The target was a putative glyoxalase family protein.

Target sequence: MIQGIDHIQLAMPRGEEPRARAFYGGLLGLREVPKPPELAKRGGLWFELADGRALHLGVEEPFLPAKKAHPGFRATELEALGARLHGADCVVTWDSSVPGVRRFHSADPFGNRLEFQEQTAGR

Starting nanobody, numbered sequentially along its chain: QLQLVESGGGLVQAGGSLRLSCTASGSAGVMGWFRQGPGKEREFVAVIFLKVGSTYYVDSVKGRFTISRDNAKNTLYLQMNSLKSEDTAVYYCAAFLSLYDPDGDYWGKGTRVTVSS

Modelled complex:
């Protein structure tokens, strides 16, 4: 039986690991974890989320970001995160259409759509 | 073209300190330090987002390394304290004009840091 999400895979362009590290590791603060050596030869990066789930970035050629499909991240201090992203010239588009959920959308440097949300505990 | 020139590398005993410098010929939105140890891939060390002043470090250097910028001198620094043998690497200065501009990435030639036990 399906028990939950183990990881999310996004695509990235070949050779863009430094830019991905700056954004996901640097700006978003995700911890990079090593890939198994055989998989590391393919390029790309693995990051760990605070809850132990993973975000994988896999090289795809040719690369095109999806226009609608995206991960939704649970986050804390959402306004501070949005201000940090905005100050780094990232798009921050707030959305209040879902009752009880504070969220905004952004994009990584490659155009992958990202959503960040904060939910009230005990809803 | 943005030019980056690193300096400050050298040989130091474990527990010692070094300060790396990187002089840039122009402005960038994001600057940082990466390193490549013997037999390893280039890894992230530290980054500073110059507009907001935010800094971020890889876990292995947090609390020991400090990235900073002197805007008047257009110079990026990496203060490295409590050095360990694992910090031995060629250290590269990097600049991204914008994270969203794939043609705006610049790298220095690197400066070698050797930490002896």
């Amino acid at each position: 039986m399906i028990q939950g999400i183990d990881h999310i895979q996004l695509a990235m362009p070949r050779g863009e690991e430094p830019r991905a590290r700056a954004f996901y590791g640097g700006l978003l603060g995700l911890r990079e974890v090593p890939k198994p050596p055989e998989l590391a030869k393919r390029g790309g990066l693995w990051f760990e989320l605070a809850d132990g789930r993973a975000l994988h970035l896999g090289v795809e050629e040719p690369f095109l970001p999806a226009k609608k499909a995206h991960p939704g991240f649970r986050a804390t201090e959402l306004e501070a995160l949005g201000a940090r992203l905005h100050g780094a010239d990232c798009v921050v588009t707030w959305d209040s259409s879902v009752p009880g959920v504070r969220r905004f959308h952004s994009a990584d440097p490659f155009g992958n759509r990202l959503e960040f949300q904060e939910q009230t505990a005990g809803r | 073209q943005l030019q980056l020139v690193e300096s400050g590398g050298g040989l130091v005993q474990a527990g010692g300190s070094l300060r790396l410098s990187c002089t840039a010929s122009g402005s960038a939105g994001v600057m940082g330090w990466f390193r490549q140890g013997p037999g390893k891939e280039r890894e992230f060390v530290a980054v500073i987002f110059l507009k907001v002043g935010s800094t971020y470090y890889v876990d292995s250097v947090k609390g020991r390394f400090t990235i900073s910028r002197d805007n008047a001198k257009n110079t990026l620094y990496l203060q490295m304290n409590s050095l360990k043998s694992e910090d031995t690497a060629v250290y590269y200065c990097a600049a991204f004009l914008s994270l969203y501009d794939p043609d705006g990435d610049y790298w220095g030639k690197g400066t070698r840091v050797t930490v002896s036990s």

Every structure and binding effect described here was computed rather than measured.

## Variant 1: G104L

With G104L, the binder was predicted to bind worse than the starting design, which remained the template for further swaps. Neither residue at 104 held a steady target contact. Elsewhere, the binder's Y56 and L99 lost some packing while F96 and Y100 gained some, so the contacts offered no clear explanation.

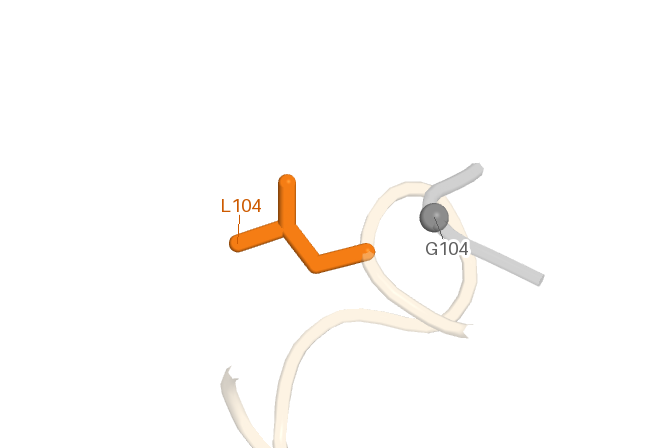
G104L, with the old residue gray and the new one orange; target residues, blue in close-ups, are too distant to appear. Throughout, dashed lines are the polar contacts of just the one model drawn; some don't hold up in repeat predictions, and the text doesn't count them.

## Variant 2: F96D

Predicted affinity after F96D stood far below the template's. The phenylalanine had rested against the target's P18 and R19, and the variant could not be placed reliably. Although aspartate can pair with arginine, this position probably needed a nonpolar surface.

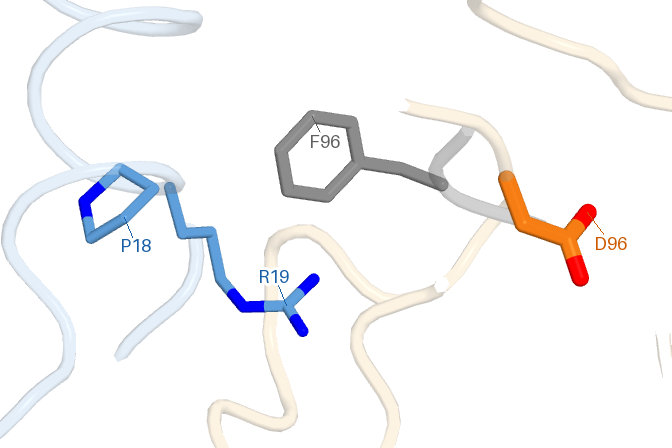
F96D laid onto the earlier design's pose, beside target P18 and R19.

## Variant 3: Y100V

Y100V rendered the modelled binder less sticky toward the target. Tyrosine had lain against the target's C90, D108 and P109 and hydrogen-bonded to the backbone of A107. Valine, shorter and lacking a hydroxyl, only grazed target D89 and P109, and the binder's neighboring L99 lost its hold on P109.

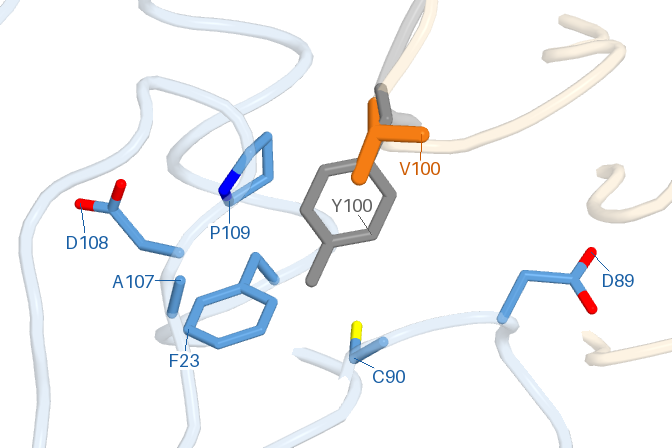
Y100V with target F23, D89, C90, A107, D108 and P109.

## Variant 4: F49T and L99Q

When F49T and L99Q were made together, predicted binding was far worse. F49 had covered the target's L27 and A88, and L99 its F23 and P109. No dependable bound structure emerged. Making both hydrophobic side chains polar was the likely cause, though their shares could not be separated.

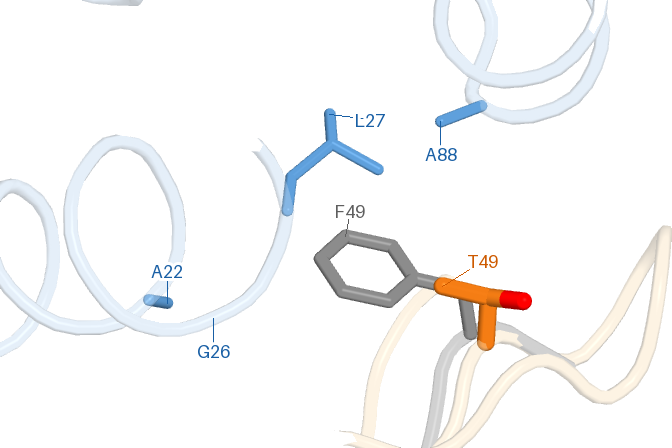
F49T laid onto the earlier design's pose, with target A22, G26, L27 and A88.

## Variant 5: S98D

Computed affinity after S98D fell below the template's. Both residues made a backbone hydrogen bond to the target's R19, and the binder's Y100 added contacts with target V91. Nothing in these contacts accounted for the decline.

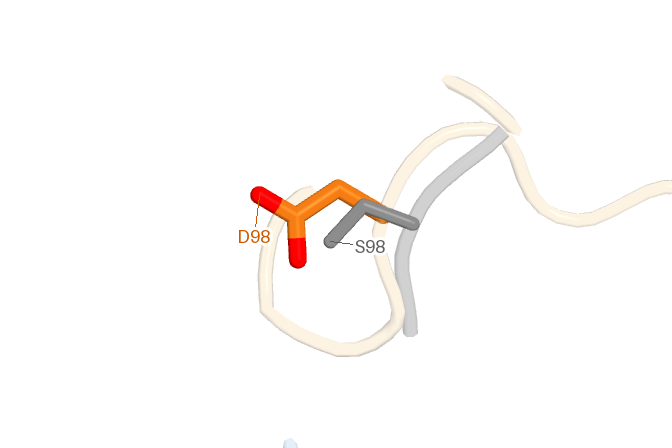
S98D, with no target residue near enough to be drawn.

## Variant 6: K51H

K51H left the binder with a weaker predicted grip. Lysine had formed a salt bridge with the target's D89, which histidine replaced with a hydrogen bond. Histidine is mostly uncharged at neutral pH, so the result suggested that a full positive charge mattered here.

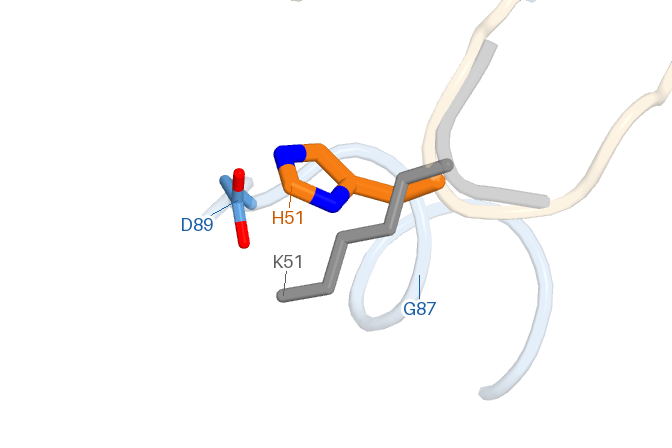
K51H beside target G87 and D89.

## Variant 7: F49W and V52L

With F49W and V52L, the binder was expected to bind worse. Both larger side chains reached further: W49 added the target's A22 and G26, and L52 its R84 and A88. However, the binder's Y56 lost target L27 and R84, including a hydrogen bond, and met G25 and G29 instead. The combined bulk may have crowded it aside.

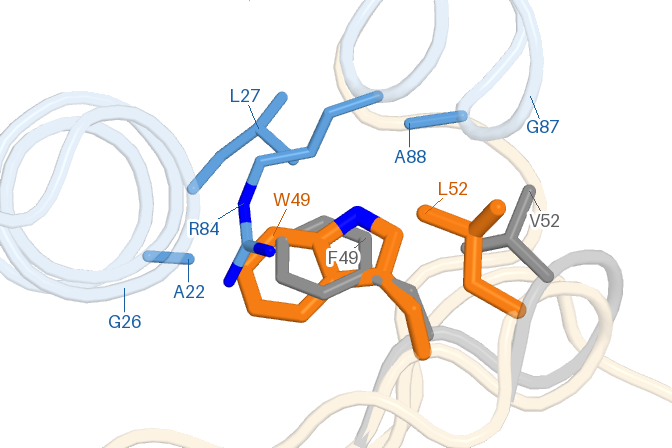
F49W and V52L with target A22, G26, L27, R84, G87 and A88.

## Variant 8: D101G

Modelled affinity after D101G was lower than the template's. Aspartate had made a backbone hydrogen bond to the target's R19, which glycine merely brushed, and the binder's Y56 lost its hydrogen bond to target R84. Glycine's flexibility may have loosened the loop around position 101.

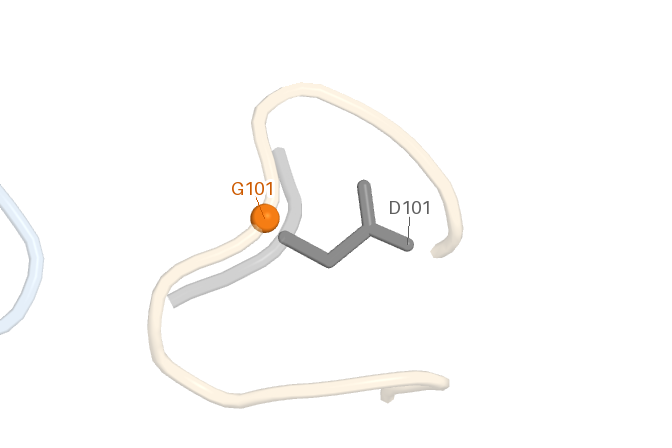
D101G, with no target residue close enough to show.

## Variant 9: Y100A

Y100A made the binder less sticky in the prediction. Alanine only skimmed the target's R19 and P109, giving up tyrosine's packing and its bond to the target's A107 backbone. Together with Y100V, this suggested that a small nonpolar side chain could not span the site.

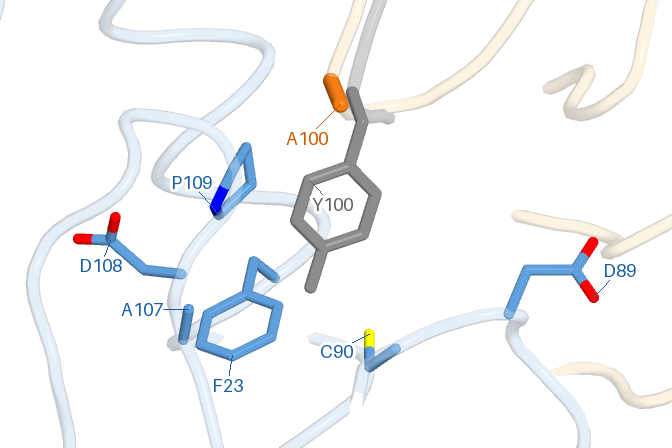
Y100A with target F23, D89, C90, A107, D108 and P109.

## Variant 10: S54E

With S54E, the binder was predicted to bind about equally well, and the swap was not kept. Serine had made no steady contact. Glutamate reached the target's R84 only faintly, forming no salt bridge despite the opposite charges, while the binder's Y56 lost its hydrogen bond to that arginine.

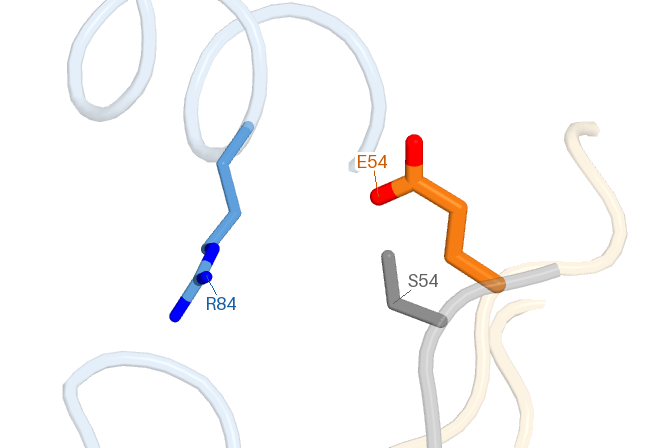
S54E beside target R84.

## Variant 11: L99P

Predicted affinity after L99P dropped far below the template's. The backbone hydrogen bond to the target's R19 survived, but proline lay against target D89 and C90 instead of F23 and P109. Losing leucine's hydrophobic fit, perhaps along with proline's constraint on the backbone, seemed to outweigh the contacts gained by the binder's Y100.

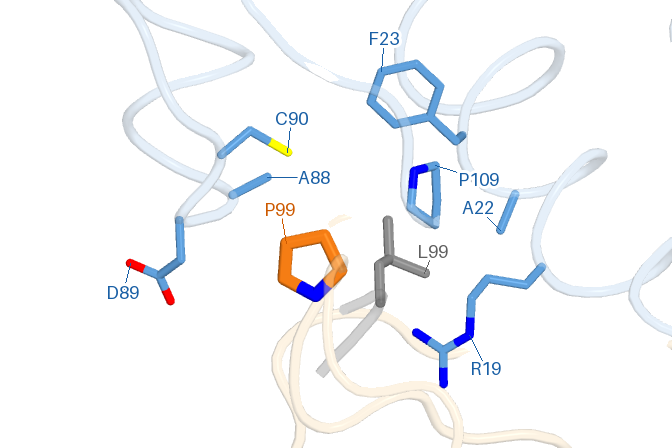
L99P among target residues including R19, F23, D89, C90 and P109.

## Variant 12: F96L

F96L rendered the modelled binder stickier, and this variant became the template. Leucine kept the contact with the target's R19 but gave up P18. Meanwhile, the binder's V47 gained target A22, and F49 gained A22 and G26, although Y56 left target L27 and R84. The smaller side chain may have let the binder settle differently against the helix carrying A22.

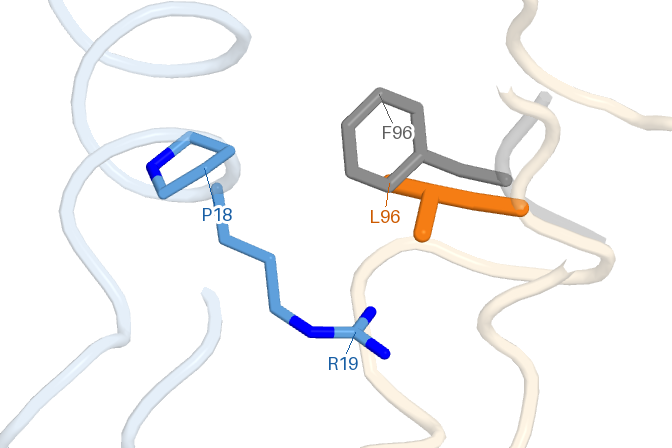
F96L beside target P18 and R19.

## Variant 13: V52I and S98G

When V52I and S98G were added, the binder was predicted to bind worse than the new template. There, V52 had touched the target's G87 and A88; isoleucine kept only G87. G98 preserved the backbone bond to target R19, but the binder's V47, F49 and Y56 lost contacts with target A22, A88 and E32, respectively. Neither swap could be blamed alone.

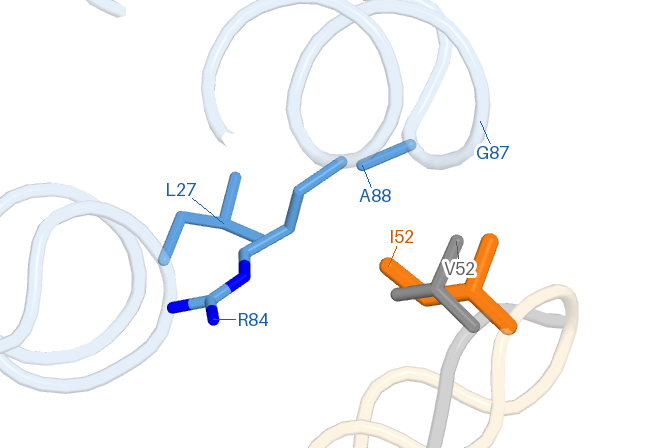
V52I with target L27, R84, G87 and A88.

## Variant 14: S54V

Computed affinity after S54V stood above the template's, and the swap was carried forward with F96L. In this background serine had only grazed the target's G26, L27 and R84, whereas valine nestled against them. Its branched, nonpolar side chain probably suited the leucine and the hydrocarbon stem of the arginine. The binder's Y56 also shifted its hydrogen bond from the backbone of target E32 to the side chain, while F49 lost some packing.

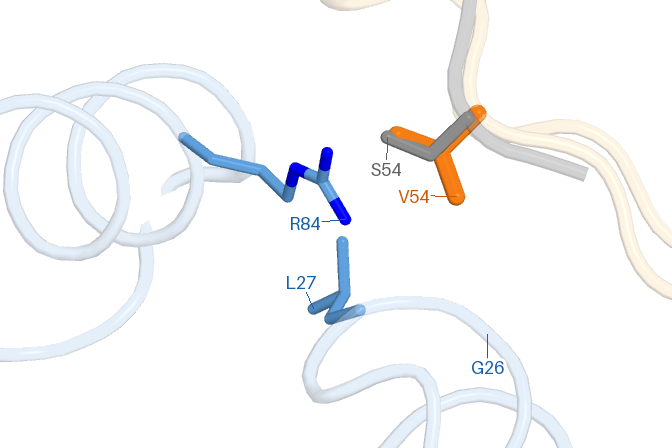
S54V with target G26, L27 and R84.

## Variant 15: L96W and D101G

Together, L96W and D101G tightened the predicted grip, and both entered the template. Where leucine had met only the target's R19, the broad tryptophan ring covered P18, R19 and A22. The binder's V52 also picked up target A88. G101 again gave up the backbone bond to target R19, and Y100 lost its contacts with target V91. This comparison alone could not assign the gain to either swap.

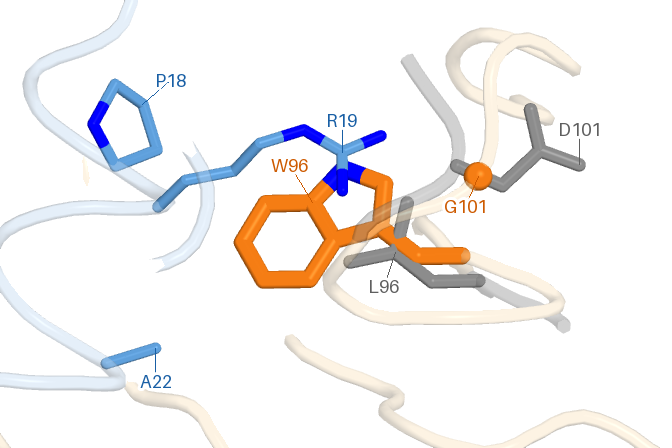
L96W and D101G with target P18, R19 and A22.

## Variant 16: W96F

With W96F, the binder was expected to bind far worse. Phenylalanine still reached the target's P18, R19 and A22, so its partners did not explain the size of the loss. The smaller ring may have filled the space less well. Among other shifts, the binder's F44, V54 and Y56 lost target P18, L27 and R21, respectively, while its D59 gained a salt bridge with target R31.

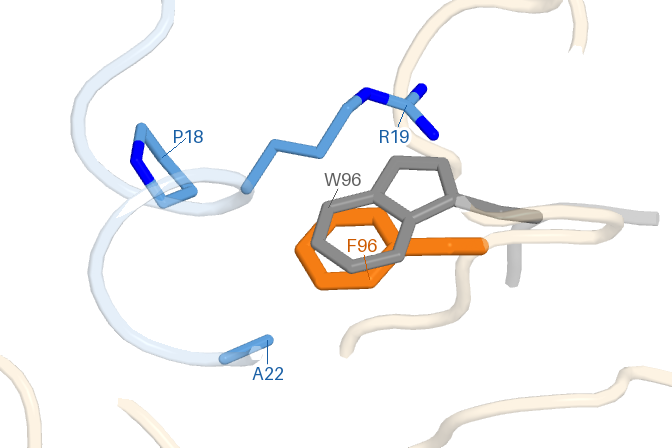
W96F beside target P18, R19 and A22.

## Variant 17: W96L

Modelled affinity after W96L lay far below the template's. Leucine retained only the target's R19; the binder's F44 also lost target P18, and Y56 its bond to target E32. Because G101 stayed in place, this variant isolated position 96 and pointed to tryptophan as the source of the gain in variant 15.

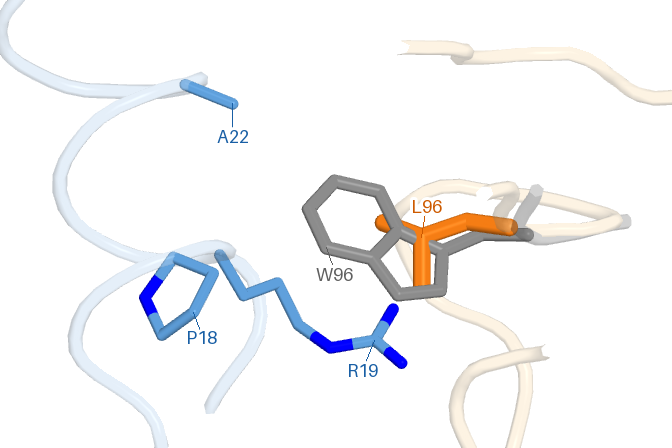
W96L beside target P18, R19 and A22.

## Variant 18: Y56H

Y56H rendered the binder far less sticky in the prediction. Tyrosine had lain along the target's R21, G25 and G26 and hydrogen-bonded to E32. Histidine bonded to the target's G25 backbone and touched G25, G26 and G29, leaving R21 and E32 behind. The shorter side chain probably could not bridge the same span.

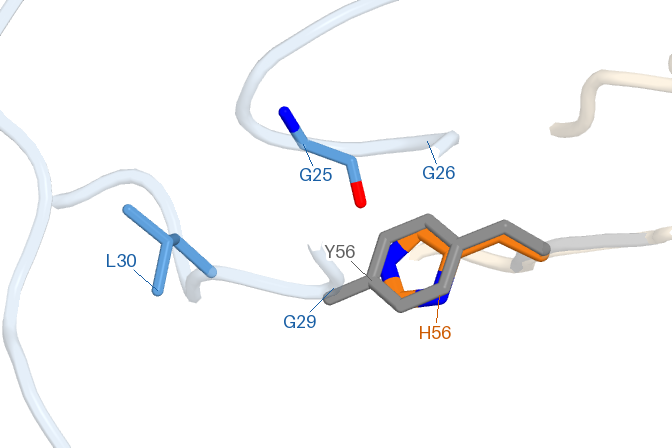
Y56H, with the old binder laid onto the new pose, beside target G25, G26, G29 and L30.

## The resulting design

Variant 15 was the best overall, with predicted binding far better than the starting design's. It differed from the start by S54V, F96W and D101G.

Final sequence: QLQLVESGGGLVQAGGSLRLSCTASGSAGVMGWFRQGPGKEREFVAVIFLKVGVTYYVDSVKGRFTISRDNAKNTLYLQMNSLKSEDTAVYYCAAWLSLYGPDGDYWGKGTRVTVSS

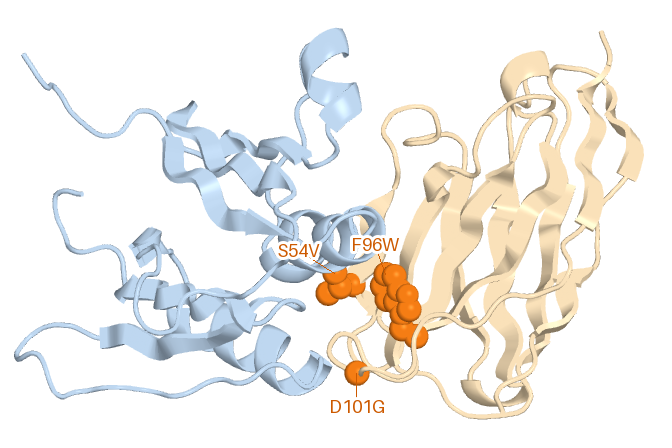
The final complex, with the target pale blue, the binder pale orange and the side chains changed from the start as orange spheres.

## What this target wanted

The predictions favored broad hydrophobic coverage of the target's helical stretch from P18 to L27. Tryptophan served best at binder position 96, supported by leucine at 99 against target F23 and P109, and valine at 54 against G26, L27 and R84. The binder's F49 and V52 also supplied nonpolar packing, though they were changed only in paired swaps.

Around this core, the predictions favored side chains able to reach specific polar partners: tyrosine at binder position 56 for target E32, tyrosine at 100 for the backbone of target A107, and lysine at 51 for target D89. The target's R19 was held by backbone hydrogen bonds with the binder's S98 and L99 and a salt bridge with D105.

The changes to avoid, by the same predictions, were aspartate at binder position 96 or 98, proline at 99, small side chains at 100, histidine at 51 or 56, and leucine at 104. Glycine at 101 was unfavorable when tried alone, so its presence in the final design was no evidence that it helped. Extra contacts were no guarantee either, since several variants gained them and still lost predicted affinity.